Student: How does a nanobody grip a surface where greasy side chains lie among lysines and exposed backbone? It has to cover the nonpolar parts without stranding the polar groups. The target is an Arm DNA-binding domain-containing protein from Flavobacteriales.

Target sequence: MEIHKLNLLFIISRSRTNKQGLAPINCRLTYKEQRKQFATGLFIKPIHWQNSEQRAHPPNEENNFINTQVSLIQKALFTFYSSKIRNKI

Starting nanobody: QVQLVETGGGLVQPGGSLKLSCAASGSIFSNSIVGWYRQAPGKQRELVATMFLAGGTFSEDSVKGRFTISRDNAKNTVYLQMNSLKPEDTAVYYCNALTASGGGEDYWGQGTQVTVSS

Backbone model:
């Protein structure tokens, strides 16, 4: 019986920066050796993204919102892939 | 207590379409990550599609291009449009909401049966 680990990586698409100077944030999900990528719906100025820390900087209203949403996405996906949650109800 | 209720399931032929609805008894979807799961007989429940607060979506590869999740916060309703249905889509489909507030409360519906068969 193998333990399956969910891995998430948030990636900005600098080449798709819009006219307001914002790039979309995508999420790469790896689970059971399968890799998937999806759009989060979040946008950030590329200079604000700290890839090594996986968060937005400096602290400001926009970046704080982004960091909160990143955390909620992580929580939701870890919850969805947890065996304990799959048997709720 | 908020309750989620799924409707729209049924028997459909391969290639057909169904639209599932999930109604909430209270106003929870505007501050929730919402999702659809399914469980076939003898199998574990699997994530089908989810929609995040910022509007991004995630779908399992087996349903991409065929299923679309959407929500109408004013009607407290979440939808799953299912097109090009296949027999392997046969399962009980569950609606889920994970609220952003209150420590991340998790709400589930009772499920609606979808059967795709000739």
């Amino acid at each position: 019986m193998e333990i399956h680990k969910l891995n998430l990586l948030f990636i900005i698409s600098r080449s798709r920066t819009n006219k307001q100077g914002l790039a979309p944030i995508n999420c790469r999900l790896t689970y059971k050796e399968q890799r998937k990528q999806f759009a989060t719906g979040l946008f950030i100025k590329p200079i604000h993204w700290q890839n090594s820390e996986q968060r937005a900087h400096p602290p400001n209203e926009e970046n704080n919102f982004i960091n909160t949403q990143v955390s909620l996405i992580q929580k939701a996906l870890f919850t969805f892939y947890s065996s304990k949650i799959r048997n709720k109800i | 207590q908020v309750q989620l209720v799924e409707t729209g399931g049924g028997l459909v032929q391969p290639g057909g379409s169904l639209k599932l609805s999930c109604a909430a008894s209270g106003s929870i979807f505007s501050n929730s990550i919402v999702g659809w799961y399914r469980q076939a007989p003898g199998k574990q429940r699997e994530l089908v599609a989810t929609m995040f607060l910022a509007g991004g979506t995630f779908s399992e590869d087996s349903v991409k291009g065929r299923f679309t999740i959407s929500r109408d916060n004013a009607k407290n309703t979440v939808y799953l449009q299912m097109n090009s249905l296949k027999p392997e889509d046969t399962a009980v489909y569950y609606c889920n909401a994970l609220t952003a507030s209150g420590g991340g409360e998790d709400y589930w519906g009772q499920g609606t049966q979808v059967t795709v068969s000739s």

Tutor: Every structure and binding outcome here comes from prediction, with nothing measured. Numbering is sequential along each chain, not by an antibody scheme. The binder's CDR2 lies against the target's Phe38 strand and the following loop, while CDR1 and CDR3 meet the helix carrying Leu72 and Ala76. The framework covers the target's Phe80.

Student: What does mutating the binder's glycine 56 to serine do?

Tutor: Predicted binding is reduced. Gly56, in CDR2, makes a backbone-to-backbone hydrogen bond with the target's Thr40, and with serine the complex cannot be modelled reliably. Such a close approach may leave no room for a side chain. The starting design remains the current lead.

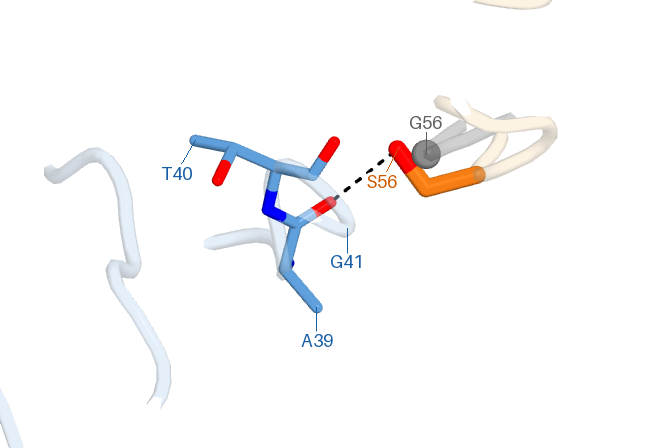
Glycine 56 to serine near the target's Ala39, Thr40 and Gly41, with old side chains gray, new ones orange and target residues blue in the close-ups. Each close-up shows one of several predicted models, with close polar atoms joined by dashes; the text counts only contacts that most of the models share.

Student: And glycine 104 to aspartate, in CDR3?

Tutor: Predicted binding is essentially unchanged, so glycine stays. It only grazes the target's Lys75, whereas aspartate rests against that lysine and forms a salt bridge. The attraction may merely repay the cost of drawing both charges away from water.

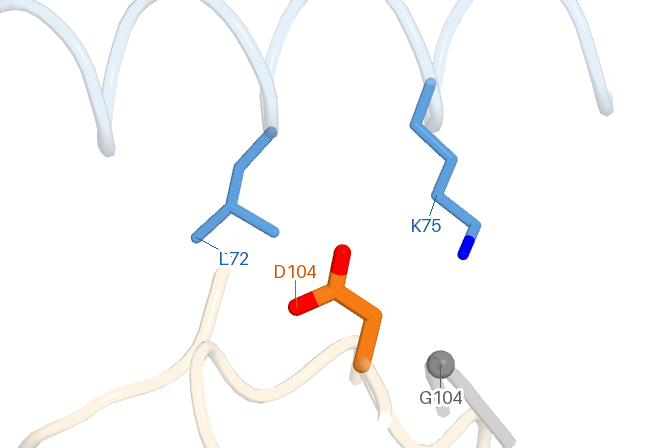
Glycine 104 to aspartate beside the target's Leu72 and Lys75.

Student: What about leucine 98 to methionine with glycine 104 to tyrosine?

Tutor: This is a better predicted binder and becomes the current lead. In CDR3, Leu98 meets the target's Ala76, while the longer, flexible methionine also reaches Leu72, Lys75 and Thr79. The binder's Tyr104 lies against Leu72 and Lys75. Covering more of the helix probably helps, since even lysine has a nonpolar stem, but the credit belongs to the pair.

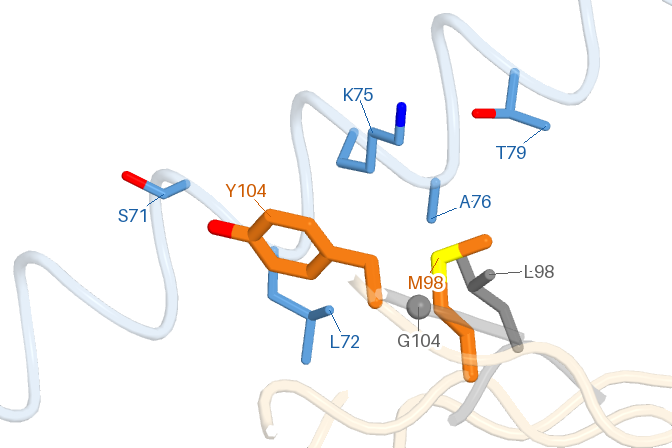
Leucine 98 to methionine and glycine 104 to tyrosine, with the target's Leu72, Lys75, Ala76 and Thr79.

Student: In CDR2, how do alanine 54 to tyrosine and phenylalanine 58 to isoleucine fare together?

Tutor: The design ranks lower than the current lead and is set aside. Ala54 nestles against the target's Gly41 and Leu42; tyrosine keeps Gly41 but trades Leu42 for Phe65 and Gln69. Phe58 contacts the target's Lys36 and Phe38, and isoleucine keeps only Phe38. The binder's Arg45 gains the target's Ile89, but the Gly56 backbone bond disappears, suggesting that CDR2 is displaced.

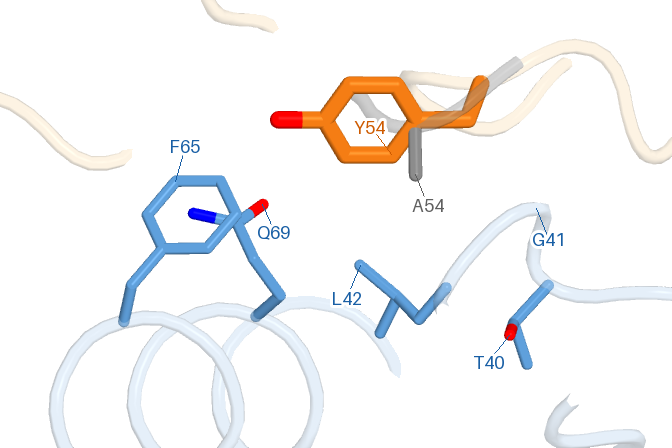
Alanine 54 to tyrosine among the target's Gly41, Leu42, Phe65 and Gln69.

Student: Suppose we mutate glycine 56 to tyrosine and phenylalanine 58 to tyrosine.

Tutor: Predicted binding is far weaker, and neither is kept. No dependable arrangement emerges to replace the old contacts with the target's Thr40, Lys36 and Phe38. The serine result makes crowding at position 56 a plausible cause, though the added hydroxyl at 58 could contribute.

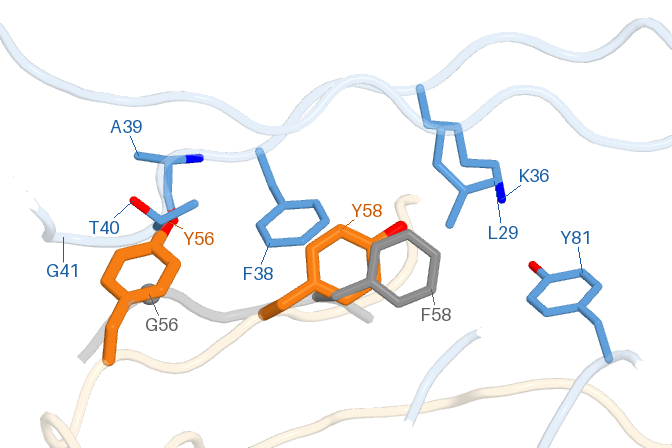
Glycine 56 to tyrosine and phenylalanine 58 to tyrosine, near the target's Lys36, Phe38 and Thr40.

Student: What happens with leucine 53 to threonine?

Tutor: It is predicted to bind more tightly, and the current lead now includes it. Leucine in this CDR2 position simply leans on the target's Gln69. Threonine preserves the contact and adds a hydrogen bond, so a small polar side chain seems a better partner for that amide.

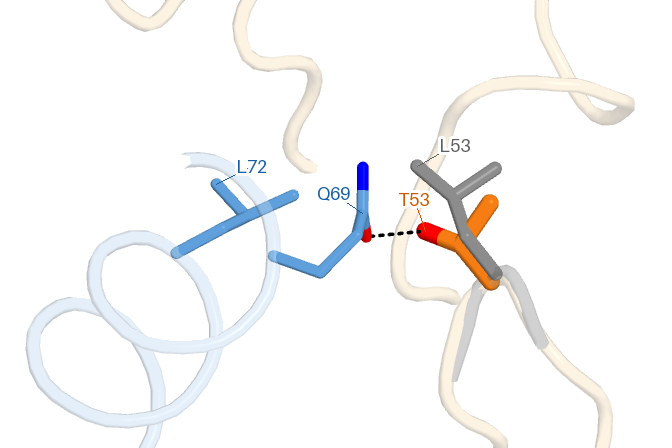
Leucine 53 to threonine beside the target's Gln69 and Leu72.

Student: And glycine 55 to threonine, in the same loop?

Tutor: That design ranks far lower, so glycine stays. Gly55 brushes the target's Thr40, and threonine brushes Gly41 instead. The larger changes are next door: the binder's Thr53 abandons Gln69 for a hydrogen bond to the Thr40 backbone, and Ala54 loses Gly41. A branched side chain probably reshapes a turn that glycine adopts easily.

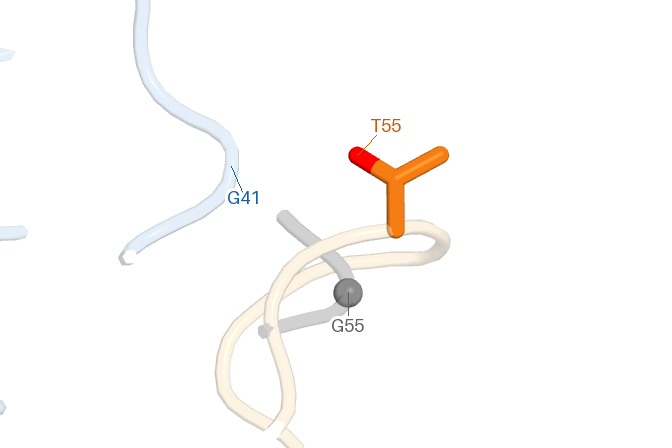
Glycine 55 to threonine near the target's Gly41.

Student: In CDR3, what comes of alanine 100 to valine with glutamate 105 to glycine?

Tutor: It is a much poorer predicted binder and goes no further. Alanine skims the target's Thr68 and Leu72, and valine settles onto Leu72, but the binder's Met98 loses Leu72 and Lys75. Position 105 has no lasting target contact either way. Valine may crowd the methionine, or glycine may loosen the loop; this design cannot separate the two.

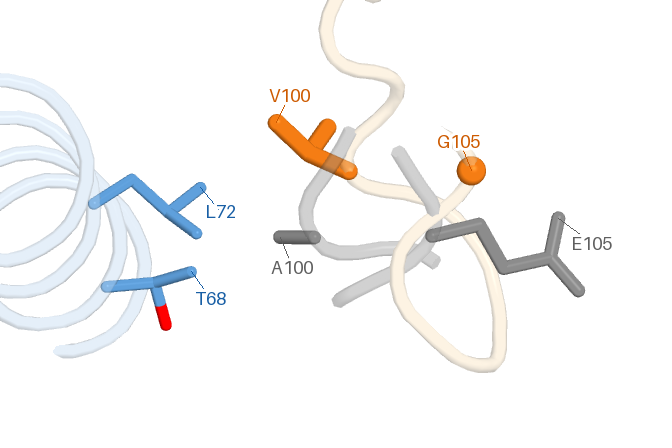
Alanine 100 to valine and glutamate 105 to glycine, with the target's Thr68 and Leu72.

Student: How about threonine 99 to isoleucine?

Tutor: Predicted binding stays about level, and the current lead keeps threonine. Either residue at this CDR3 position makes only glancing contact with the target's Leu72, so the extra nonpolar surface apparently has little to cover.

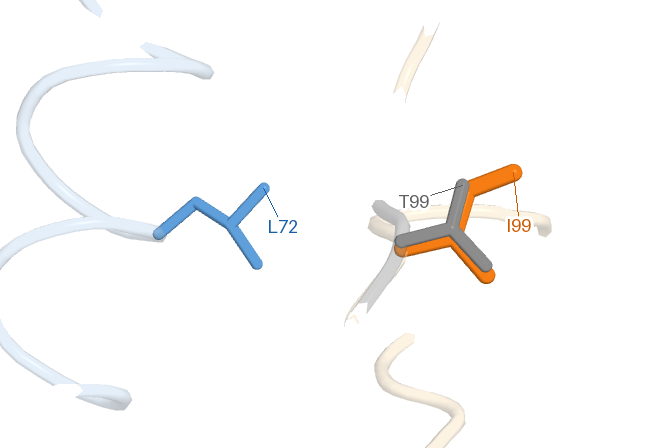
Threonine 99 to isoleucine near the target's Leu72.

Student: What does phenylalanine 58 to leucine give?

Tutor: Predicted binding is improved, making this the current lead. Leucine retains the target's Lys36 and Phe38, and over in CDR3 the binder's Ala100 now rests on Leu72. A smaller nonpolar side chain may let the whole nanobody seat better, though the local contacts alone do not explain the gain.

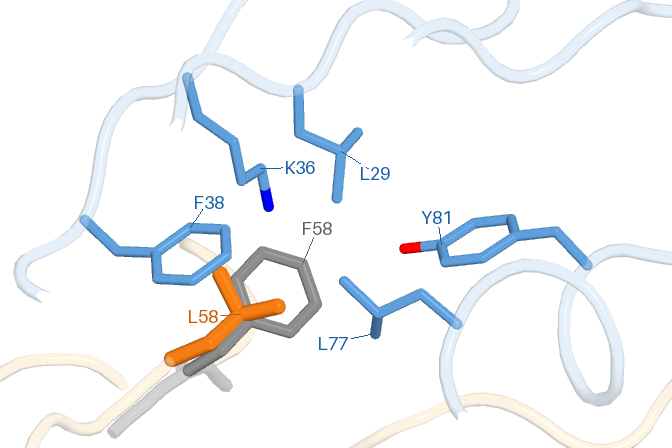
Phenylalanine 58 to leucine, with the target's Leu29, Lys36 and Phe38.

Student: And threonine 53 to histidine with leucine 58 to tryptophan?

Tutor: The design is predicted to bind much more weakly, and both are dropped. Thr53 bonds to the target's Gln69 and Leu58 fits against Lys36 and Phe38, but with the two rings the binder finds no trustworthy placement. Either could be too bulky.

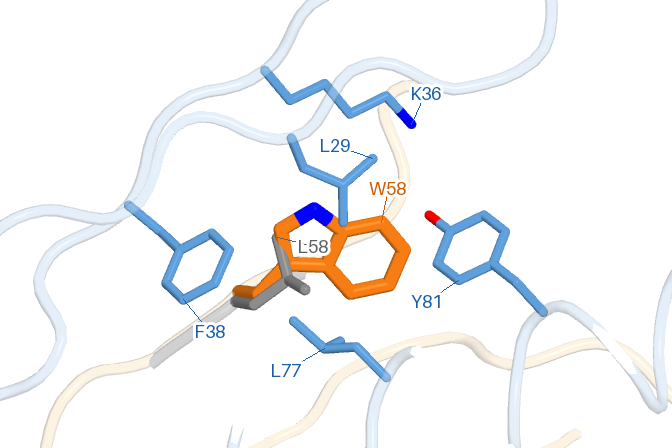
Leucine 58 to tryptophan near the target's Leu29, Lys36 and Phe38.

Student: What about leucine 58 to aspartate?

Tutor: Predicted binding is sharply reduced, so leucine stays. Its contacts with the target's Lys36 and Phe38 give way to a complex too uncertain to interpret. Despite the nearby lysine, a carboxylate is probably ill suited to lying against an aromatic ring.

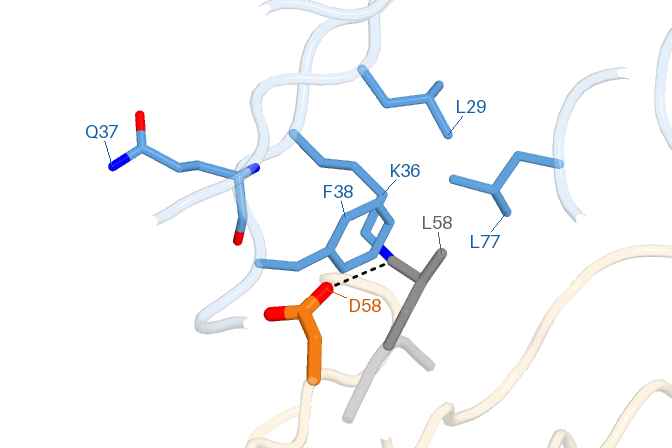
Leucine 58 to aspartate near the target's Lys36, Gln37 and Phe38.

Student: And leucine 58 to isoleucine?

Tutor: This ranks far below the current lead, which stands. Isoleucine holds the target's Phe38 but misses Lys36, and the binder's Ala100 comes off Leu72. Isoleucine branches nearer the backbone than leucine or phenylalanine, so shape appears to matter as well as greasiness.

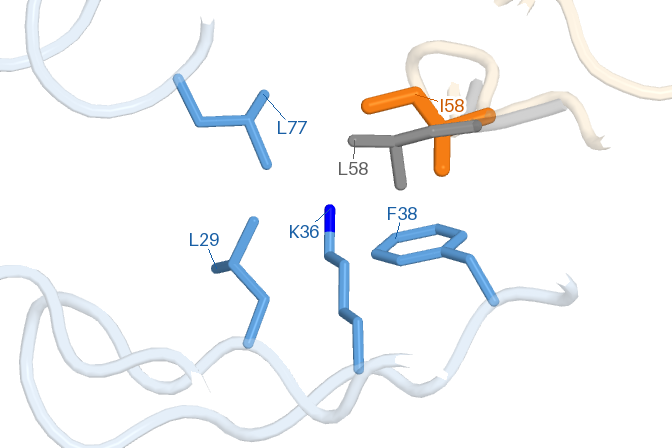
Leucine 58 to isoleucine beside the target's Lys36 and Phe38.

Student: How does asparagine 31 to glycine, in CDR1, do with glycine 55 to leucine?

Tutor: Predicted binding is weaker, and neither is carried forward. Before and after, position 31 is only just within reach of the target's Leu72, as position 55 is of Thr40. The binder's Ala100 loses Leu72. These contacts explain little, though the earlier threonine result hints that the CDR2 turn prefers glycine.

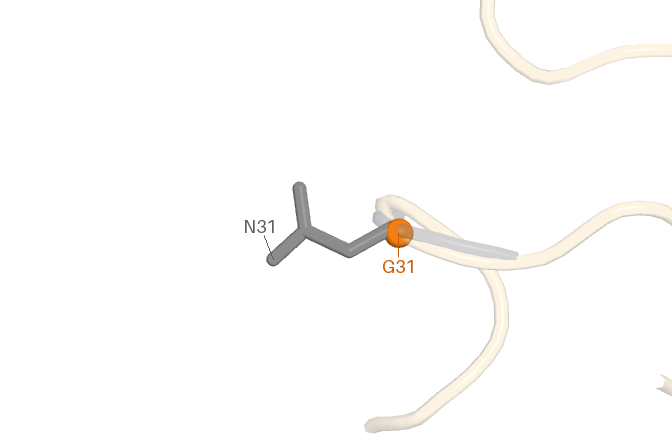
Asparagine 31 to glycine, with no target residue close enough to draw.

Student: What about tyrosine 104 to tryptophan with aspartate 106 to threonine?

Tutor: That is a far poorer predicted binder, leaving the current lead in place. Tryptophan keeps the target's Leu72 and Lys75 and adds Ser71, while position 106 loses its faint touch on Thr79. The contacts do not account for such a drop. Removing an acid near the target's lysines might matter, but that is conjecture.

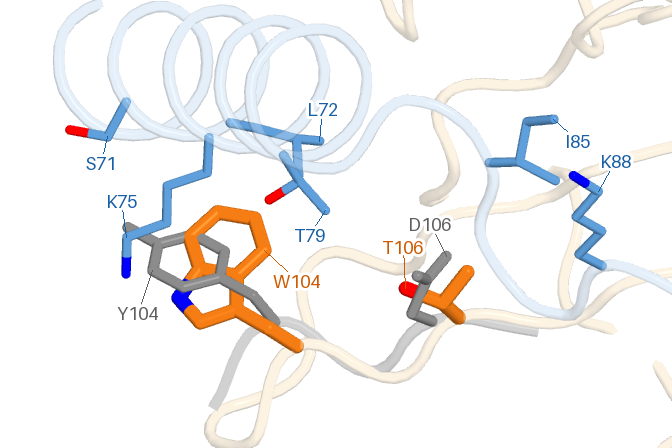
Tyrosine 104 to tryptophan and aspartate 106 to threonine, with the target's Ser71, Leu72, Lys75 and Thr79.

Student: And methionine 98 to valine?

Tutor: It ranks lower, so methionine stays. Valine keeps the target's Ala76 but loses Leu72, Lys75 and Thr79, and the binder's Ala100 also leaves Leu72. This single mutation supports the idea that methionine's reach along the helix matters.

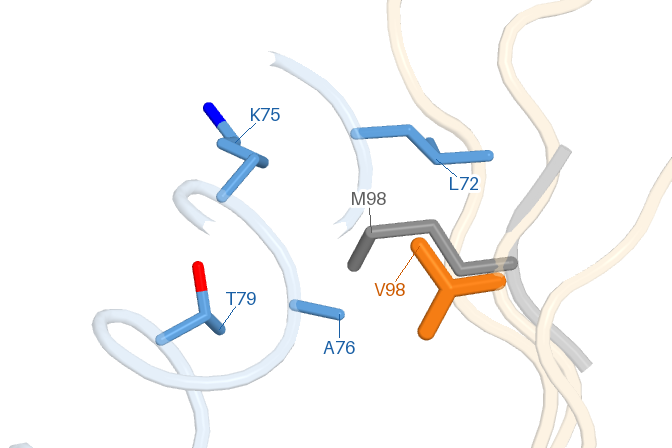
Methionine 98 to valine against the target's Leu72, Lys75, Ala76 and Thr79.

Student: What follows from tyrosine 104 to alanine with aspartate 106 to leucine?

Tutor: Predicted binding is greatly reduced, and the pair is discarded. Alanine keeps the target's Lys75 but loses Leu72, while leucine, like the aspartate, skims Thr79 and now also grazes Ile85. The binder's Phe52 gains Leu77, but its Thr53 sits less snugly on Gln69 and its Ala100 leaves Leu72. Uncovering Leu72 may be costly, although both designs that replace Asp106 fare badly, so the tyrosine cannot be singled out.

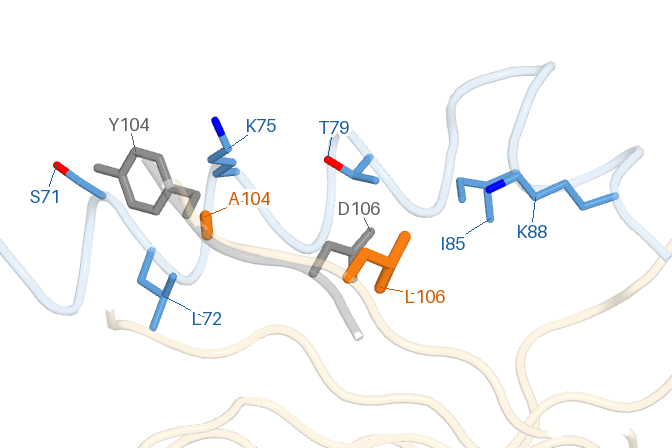
Tyrosine 104 to alanine and aspartate 106 to leucine, with the target's Leu72, Lys75, Thr79 and Ile85.

Student: Which design comes out best overall?

Tutor: The one combining leucine 53 to threonine, phenylalanine 58 to leucine, leucine 98 to methionine and glycine 104 to tyrosine. Its predicted binding is far stronger than the starting nanobody's, and its interface is modelled with confidence.

Final sequence: QVQLVETGGGLVQPGGSLKLSCAASGSIFSNSIVGWYRQAPGKQRELVATMFTAGGTLSEDSVKGRFTISRDNAKNTVYLQMNSLKPEDTAVYYCNAMTASGGYEDYWGQGTQVTVSS

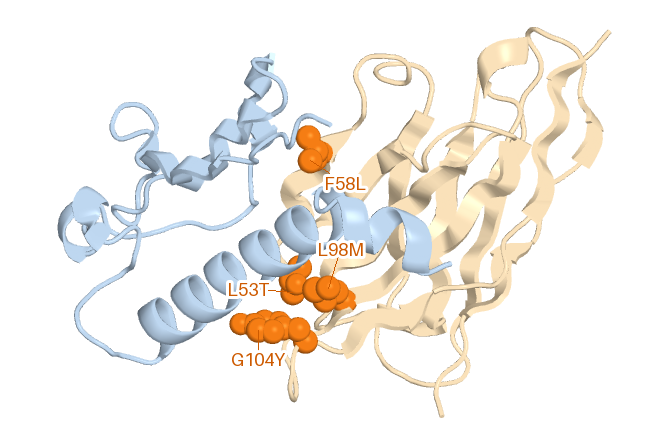
The final complex, with the target pale blue, the binder pale orange and side chains that differ from the start as orange spheres.

Student: So what does this target want from a binder?

Tutor: The predictions favor broad coverage of the target's helix from Leu72 to Thr79, by a long, flexible Met98 together with Tyr104, Ala100 and Ile33. In CDR2, they favor a small hydrogen-bonding Thr53 for the target's Gln69, and Leu58 fitted against its Lys36 and Phe38. Glycine is preferred at binder position 56, which pairs with the target's Thr40 backbone, and at 55 beside it.

Other contacts persist without being tested individually. The binder's Phe52 meets Phe38 and Ile73, its Ala54 sits against Gly41 and Leu42, its Tyr37 and Leu47 cover Phe80, and its Glu60 forms a salt bridge with Lys36.

The predictions argue against side chains at binder positions 55 and 56, aspartate or isoleucine at 58, and shortening 98 to valine. More tentatively, they discourage extra bulk in CDR2 and replacing Asp106. An added salt bridge or a larger ring is no guarantee of stronger predicted binding; the favored side chains fit the target while leaving their neighbors' contacts intact.